# A two-helix minibinder against a Corynebacterium DUF2267 protein

The target, a DUF2267 domain-containing protein from Corynebacterium: MSSLNDLLGTPREAVVADLTDLVNRTVDSQSGISGMALKGAVGAAKKMDADIVSKGLNRLLPELASSLDPQWQGFQASGESDFGAYLVAHKDEVVSAIMTVADNASEKINVPALVKAYKAIRGKAANFIEPALPELGAVIAKHMG

The starting binder, 63 residues long: SFEEYKKLFEEVAKQMIKFAREGLEEAIASGDPDKIKKGRKFYIGILEAVEKYRKELEKEEKQ

Folding the sequences together gives this model.
């Protein structure tokens, strides 16, 4: 059975590019006051470093792959055909795994303003992650084939 | 109401600016030129974002 660690090989650059696009589209789709806050924080971070999203995802990808691999293994064993739907069906565990990866990464942030921004949005992260799960699964499955 | 929405926007904007200012102050206290440069850019980015969305809110009010 294949492992999500395979995403770190030949497809890594394309995976990071697809995930970067997904993150940007997810942020852009947010509405309301909390959506403006997220868009504003992300926009300000990009002003610091235009490539901050892709760089962050590239650094996170090994831990993300490792943390989501149990879901990939369960999916392969299930006989289901849509990994995105599988992630949605297991959303509590998936969101928790993603947040653990993000929390660990946040401890390594050396820019105080970014640390404060992360803490401010951390409590609402599930609201941002859950809508993205179908496409996250699609991106992963695309590159695992 | 729209007036309540505007109040909430300004409260959130105030908090965003506060966090960015505090982060810049911490960077300045560290004396690290790279942290200061990044903190300044982030702070300016937040101010620009708040102004952009305030203008968008003002356009919605006129409709």
């Amino acid at each position: 059975m294949s492992s999500l660690n395979d995403l770190l090989g030949t497809p890594r650059e394309a995976v990071v590019a697809d995930l970067t696009d997904l993150v940007n589209r997810t942020v852009d789709s947010q509405s309301g006051i909390s959506g403006m806050a997220l868009k504003g924080a992300v926009g300000a971070a990009k002003k610091m470093d235009a490539d901050i999203v892709s760089k962050g995802l590239n650094r996170l990808l090994p831990e993300l792959a490792s943390s989501l691999d149990p879901q990939w293994q369960g999916f392969q064993a299930s006989g289901e055909s849509d990994f995105g739907a599988y992630l949605v069906a297991h959303k509590d565990e998936v969101v928790s795994a993603i947040m653990t990866v993000a929390d660990n990464a946040s401890e390594k942030i050396n820019v105080p303003a970014l640390v404060k921004a992360y803490k401010a949005i951390r409590g609402k992260a599930a609201n941002f992650i859950e809508p993205a799960l179908p496409e996250l699964g699609a991106v992963i499955a695309k590159h695992m084939g | 109401s729209f007036e309540e929405y505007k109040k909430l926007f300004e409260e959130v904007a105030k908090q965003m600016i506060k966090f960015a200012r505090e982060g810049l102050e911490e960077a300045i206290a560290s004396g690290d030129p790279d942290k200061i440069k990044k903190g300044r850019k982030f702070y300016i980015g937040i101010l620009e974002a708040v102004e952009k969305y305030r203008k968008e809110l003002e356009k919605e009010e006129k409709q």

The site has two parts. One is a helical stretch of the target from Ile33 to Met48, where small glycines and alanines lie among methionines and lysines. The other runs from the loop residues Asn110 and Val111 into a helix bearing Pro112, Ala113, Leu114, Lys116, Ala117 and Ala120. The binder lays two helices across this surface.

All structures and outcomes described here are computed, and none has been measured. Each design is compared with the parent, the best design up to that point.

## K41R + F42N

Predicted binding is sharply reduced. In the parent, binder Lys41 rests on target Met48, and its neighbour Phe42 lies against target Ala44, Ala45, Met48, Ala113 and Leu114, spanning both parts of the site. After the swaps, the model cannot place the binder reliably. Arginine keeps the positive charge, whereas asparagine puts a small polar amide in a nonpolar hollow. The latter seems the likelier cause, though the pair cannot be separated here.

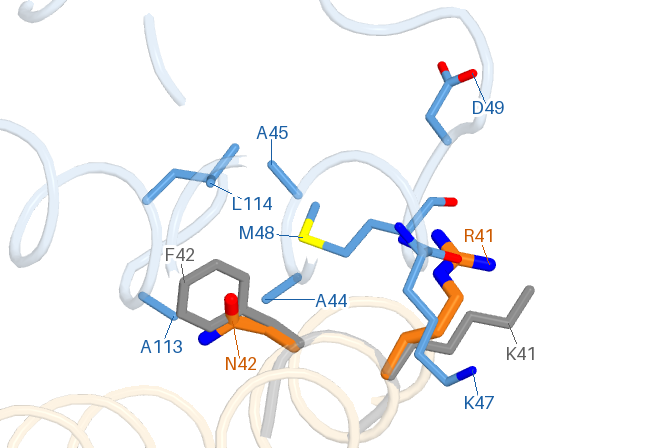
F42N and K41R overlaid on the parent's pose near target Ala44, Ala45, Met48, Ala113 and Leu114, with old side chains gray, new ones orange and target residues blue. Only one of the repeated predictions is pictured each time, with dashes for its possible hydrogen bonds; the text follows the consensus of the predictions, so the two can differ.

## F42L

This design is far less likely to bind, by the model. Leucine keeps binder position 42 hydrophobic, yet no dependable complex emerges. It is shorter than phenylalanine and has no flat face, so it probably cannot cover target Ala44 and Ala45 while also reaching Ala113 and Leu114. Shape appears to matter as well as hydrophobicity.

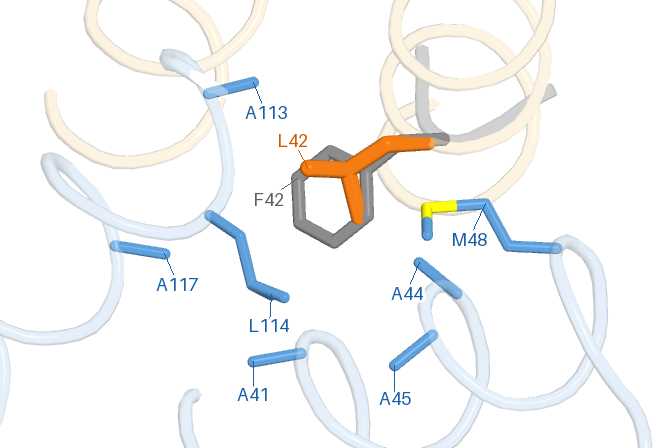
F42L among target Ala44, Ala45, Met48, Ala113 and Leu114.

## E22K

Reversing this charge greatly reduces predicted binding. Glu22, on the binder's first helix, lies against target Lys116, and with lysine in its place the binding arrangement becomes uncertain. The parent shows no salt bridge here, but an acid beside a lysine can still be favorable, while two positive charges would be expected to repel.

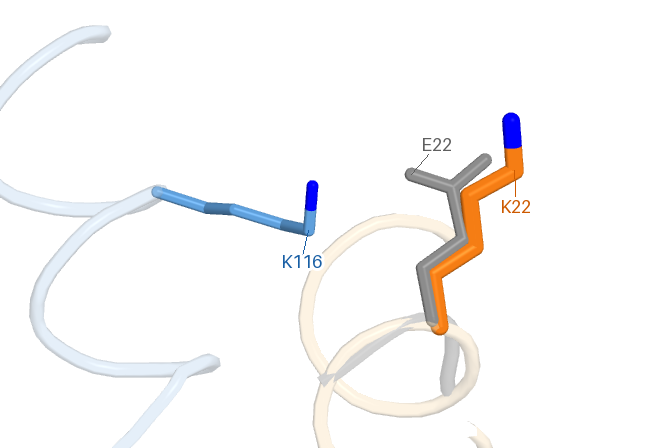
E22K beside target Lys116.

## A27Y + F42W

The pair brings a large fall in predicted binding. Binder Ala27 only grazes target Pro112 in the parent, while Phe42 occupies the nonpolar hollow. Both swaps add bulk, and neither new ring can be positioned with confidence. Tryptophan may be too wide for the hollow, or tyrosine may crowd the proline.

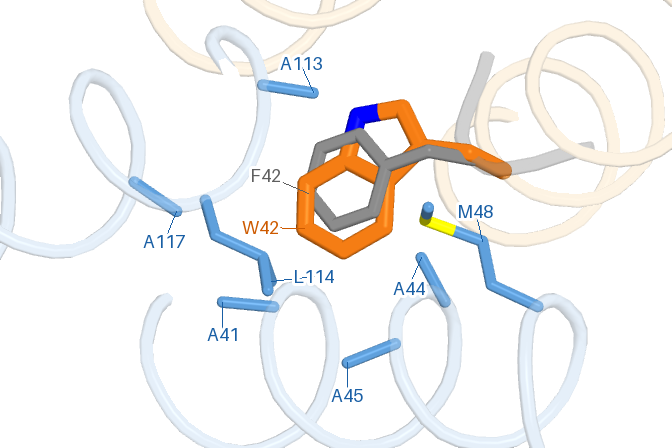
F42W among target Ala44, Ala45, Met48, Ala113 and Leu114.

## I46F

By the model, binding becomes much less likely. Ile46, one turn beyond Phe42 on the binder's second helix, sits on target Ala44. The phenylalanine version yields no trustworthy complex. Small target residues let the helices approach closely here, and a rigid ring may hold them apart.

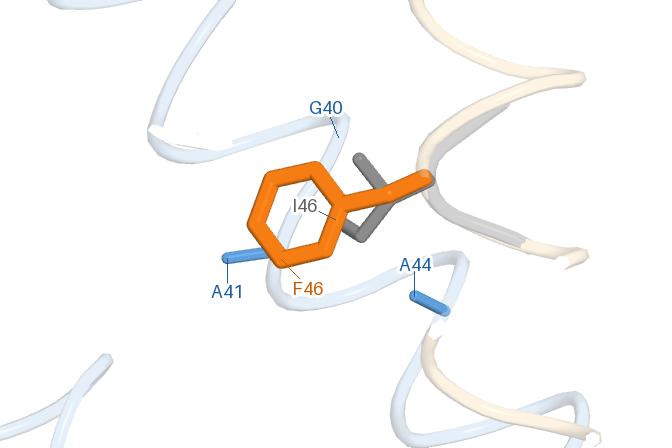
I46F overlaid on the parent's pose, by target Gly40, Ala41 and Ala44.

## I46R

Predicted binding again drops steeply. The contact between binder Ile46 and target Ala44 gives way to an unresolved arrangement. Arginine is long and charged, and this patch of glycine and alanine offers no acid to pair with it. Together with I46F, the result suggests a place for a compact nonpolar side chain.

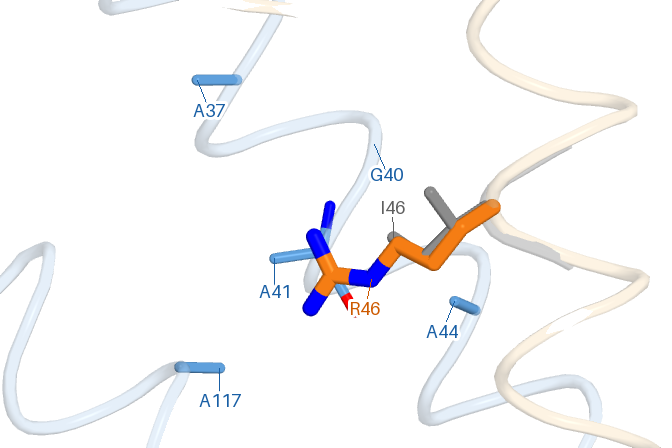
I46R overlaid on the parent's pose, near target Ala37, Gly40, Ala41, Ala44 and Ala117.

## G23Y

This swap leaves the design far less likely to bind, according to the model. Binder Gly23 brushes target Pro112, Ala113 and Lys116, and with tyrosine there the binder finds no convincing position. Light contact does not always mean spare room: the lack of a side chain may be what allows the first helix to pass so near the target.

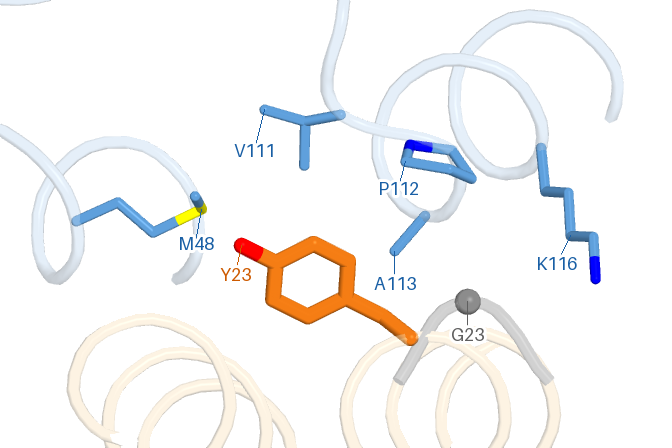
G23Y near target Val111, Pro112, Ala113 and Lys116.

## E48A + A49T

Predicted binding is heavily reduced. In the parent, binder Glu48 forms a salt bridge with target Lys47, and binder Ala49 fits against target Gly40. The new design has no reliable contacts to compare. Alanine cannot form the ion pair, and threonine adds a branched side chain, less suited to a helix, at a close approach. Either could account for the loss.

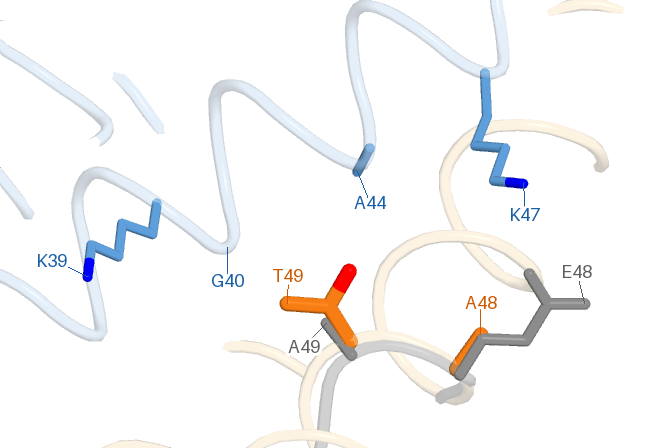
E48A and A49T near target Lys39, Gly40, Ala44 and Lys47.

## E26K + F42V

The model rates this design much less likely to bind and settles on no clear complex. Binder Glu26 lies on target Pro112 in the parent, so lysine brings a positive charge into the neighbourhood of target Lys116. Valine at binder position 42 is smaller even than leucine and would probably leave much of the hollow empty. Their separate costs are unknown.

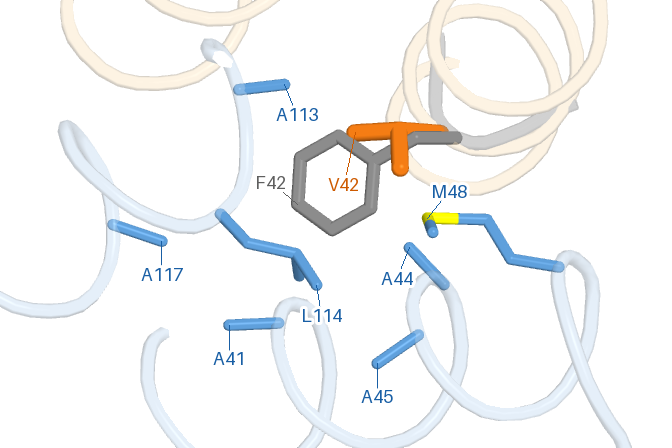
F42V overlaid on the parent's pose, among target Ala44, Ala45, Met48, Ala113 and Leu114.

## I46V + Y53S

Predicted binding is reduced, though less drastically than in the preceding designs. Binder Val46 only skims target Ala44, where isoleucine made firm contact. Binder Tyr53 lay against target Met36 and Lys39, but serine just reaches the methionine. Further away, binder Phe9 loses its contact with target Ile33. The complex persists, and the two smaller side chains apparently loosen its packing.

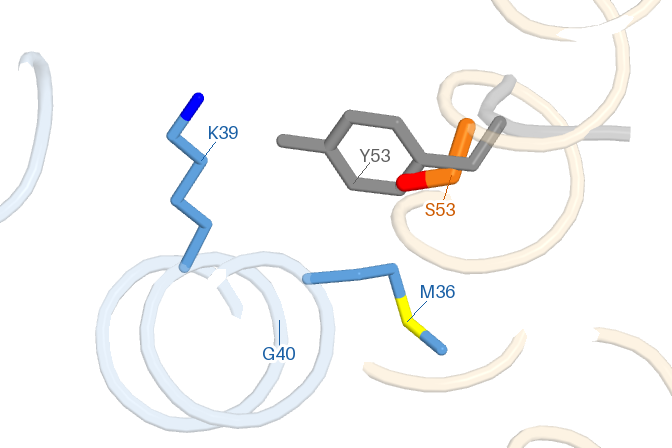
Y53S near target Met36, Lys39 and Gly40.

## E26N

A large loss of predicted binding follows this single swap. Binder Glu26 rests on target Pro112, and the asparagine version cannot be placed with any certainty. The proline contact alone hardly explains so great an effect. Asparagine is shorter, uncharged and less favorable in helices, so lost attraction to nearby target Lys116 or a less stable helix may contribute.

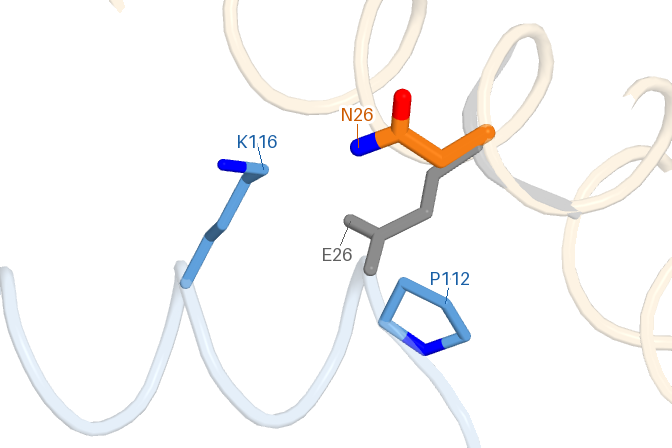
E26N overlaid on the parent's pose, beside target Pro112 and Lys116.

## L8F + F42L

This combination is far less likely to bind, by the model. In the parent, binder Leu8 joins Tyr5, Phe9 and Val12 around target Ile33. A larger ring at position 8 does not restore the well-defined complex that F42L alone also lacks. Because that swap is already so costly, little can be learned about L8F.

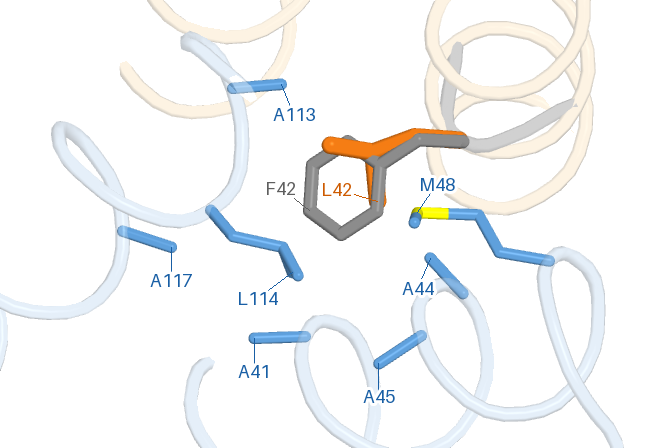
F42L overlaid on the parent's pose, among target Ala44, Ala45, Met48, Ala113 and Leu114.

## K35R + A49L

Predicted binding falls a long way. Binder Lys35 touches Asn110 in a target loop, and binder Ala49 faces target Gly40, but after the swaps the binder's position is in doubt. Lysine to arginine is a conservative change, while leucine demands much more room than alanine. Crowding at position 49 would fit both this design and the one containing A49T, although neither isolates it.

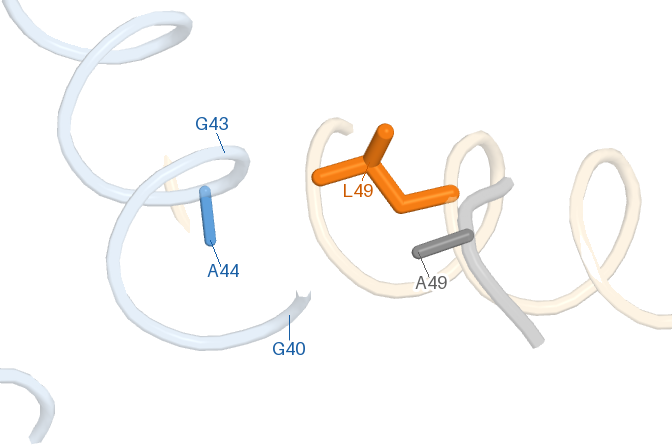
A49L opposite target Gly40, Gly43 and Ala44.

## Y5W + F19Y

The design is less likely to bind, by the model. Binder Trp5 keeps tyrosine's contact with target Ile33 and extends to Gly32 and Met36. Binder Tyr19 lies on target Lys116 and Ala120, just as phenylalanine did. These contacts do not explain the decline, and they show that a wider footprint need not bring a better prediction.

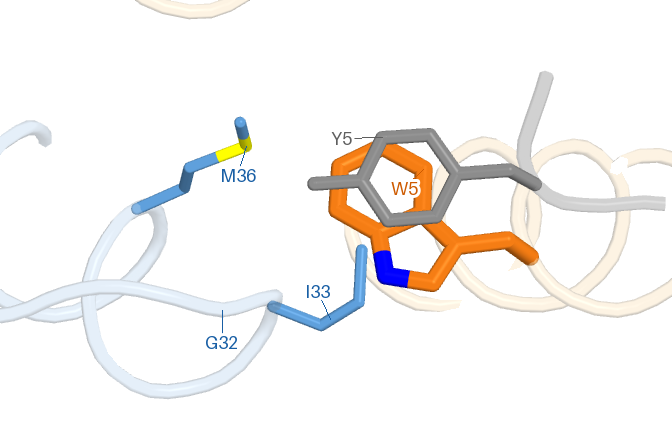
Y5W near target Gly32, Ile33 and Met36.

## K41D

Predicted binding is improved, and this design becomes the parent. Binder Asp41 touches target Met48, as lysine did, and binder Ile44 gains a contact with target Lys47. The swap puts a negative charge in place of a positive one near that lysine. Aspartate makes no salt bridge, so the benefit plausibly comes from relieved repulsion and a small adjustment of the helix.

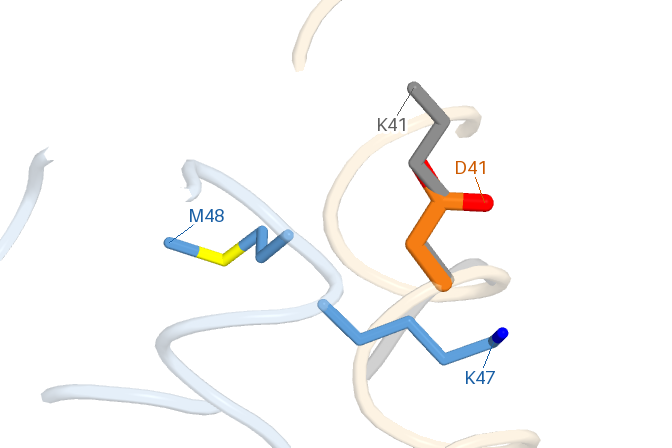
K41D beside target Lys47 and Met48.

## F19Y + E22I

Added to K41D, these swaps sharply reduce predicted binding. In the new parent, binder Phe19 contacts target Ala120 and binder Glu22 contacts target Lys116. With both replaced, no reliable arrangement remains. Tyr19 was compatible with a defined complex earlier, which casts suspicion on isoleucine. Like E22K, it removes the acid beside Lys116, though here the swap is not isolated.

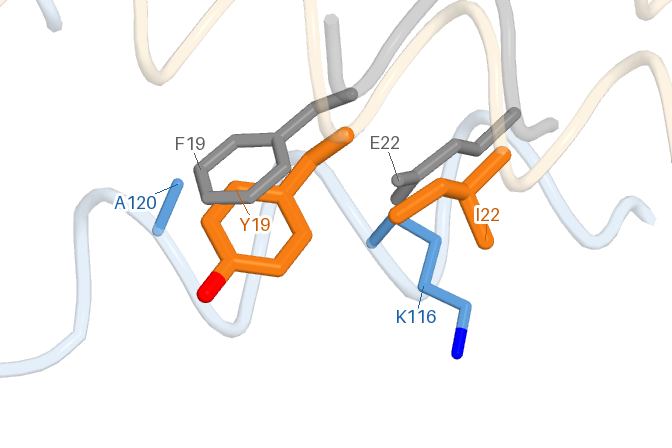
F19Y and E22I near target Lys116 and Ala120.

## L8E + F19I

This design is more likely to bind than its K41D parent, by the model, and both swaps are kept. Binder Glu8 still lies against target Ile33, presumably through the nonpolar stem of its side chain. Binder Ile19 contacts target Lys116, whereas phenylalanine contacted Ala120. In this complex, binder Glu26 also forms a salt bridge with Lys116. The smaller residue at 19 may let that lysine settle differently, and Glu8 may complement a lysine-bearing surface, but the credit cannot be divided.

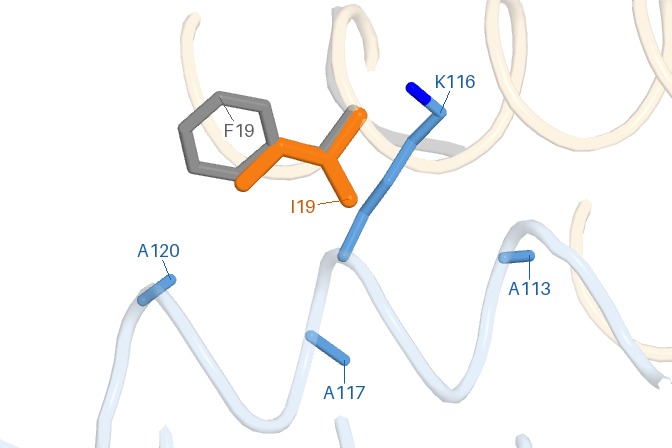
F19I near target Ala113, Lys116, Ala117 and Ala120.

## K41D + L8E + F19I

The best design overall carries these three swaps. Its predicted binding is greatly improved over the start, and the model is confident of its interface.

Its sequence: SFEEYKKEFEEVAKQMIKIAREGLEEAIASGDPDKIKKGRDFYIGILEAVEKYRKELEKEEKQ

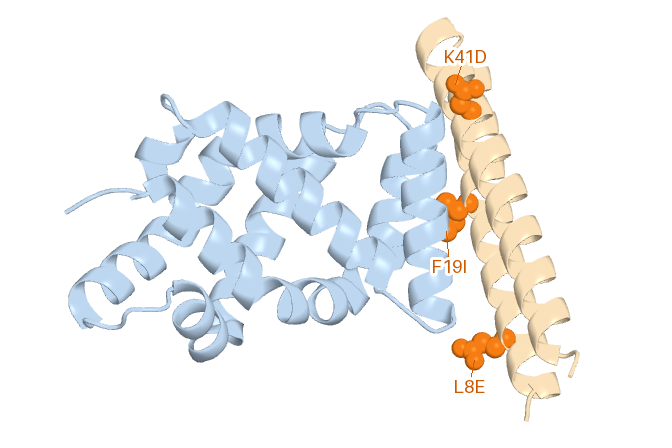
The final complex, with the target pale blue, the binder pale orange and the side chains that differ from the start shown as orange spheres.

## What the target wants from a binder

The predictions favor a closely fitted nonpolar centre. Binder position 42 is best left as phenylalanine, joining target Ala44 and Ala45 to Ala113 and Leu114, and even leucine is a poor substitute. Position 46 suits isoleucine rather than a ring or a long charged chain. Glycine at 23 and, on less direct evidence, alanine at 49 leave room for the helices to approach.

Around this centre, the predictions favor acids near the target's lysines: binder Glu22 and Glu26 by Lys116, and Asp41 and Glu48 by Lys47. The evidence is strongest for positions 22, 26 and 41, each of which was changed alone.

At one end of the interface, binder Tyr5, Phe9 and Val12 surround target Ile33, Met16 covers target Ala37 and Gly40, and Tyr53 lies along target Met36 and Lys39. Glutamate at binder position 8 and isoleucine at 19 are favored as a pair. The changes to avoid, by the model, are added bulk where the helices come close, smaller side chains at the main packing positions, and loss of the negative charges near target Lys116.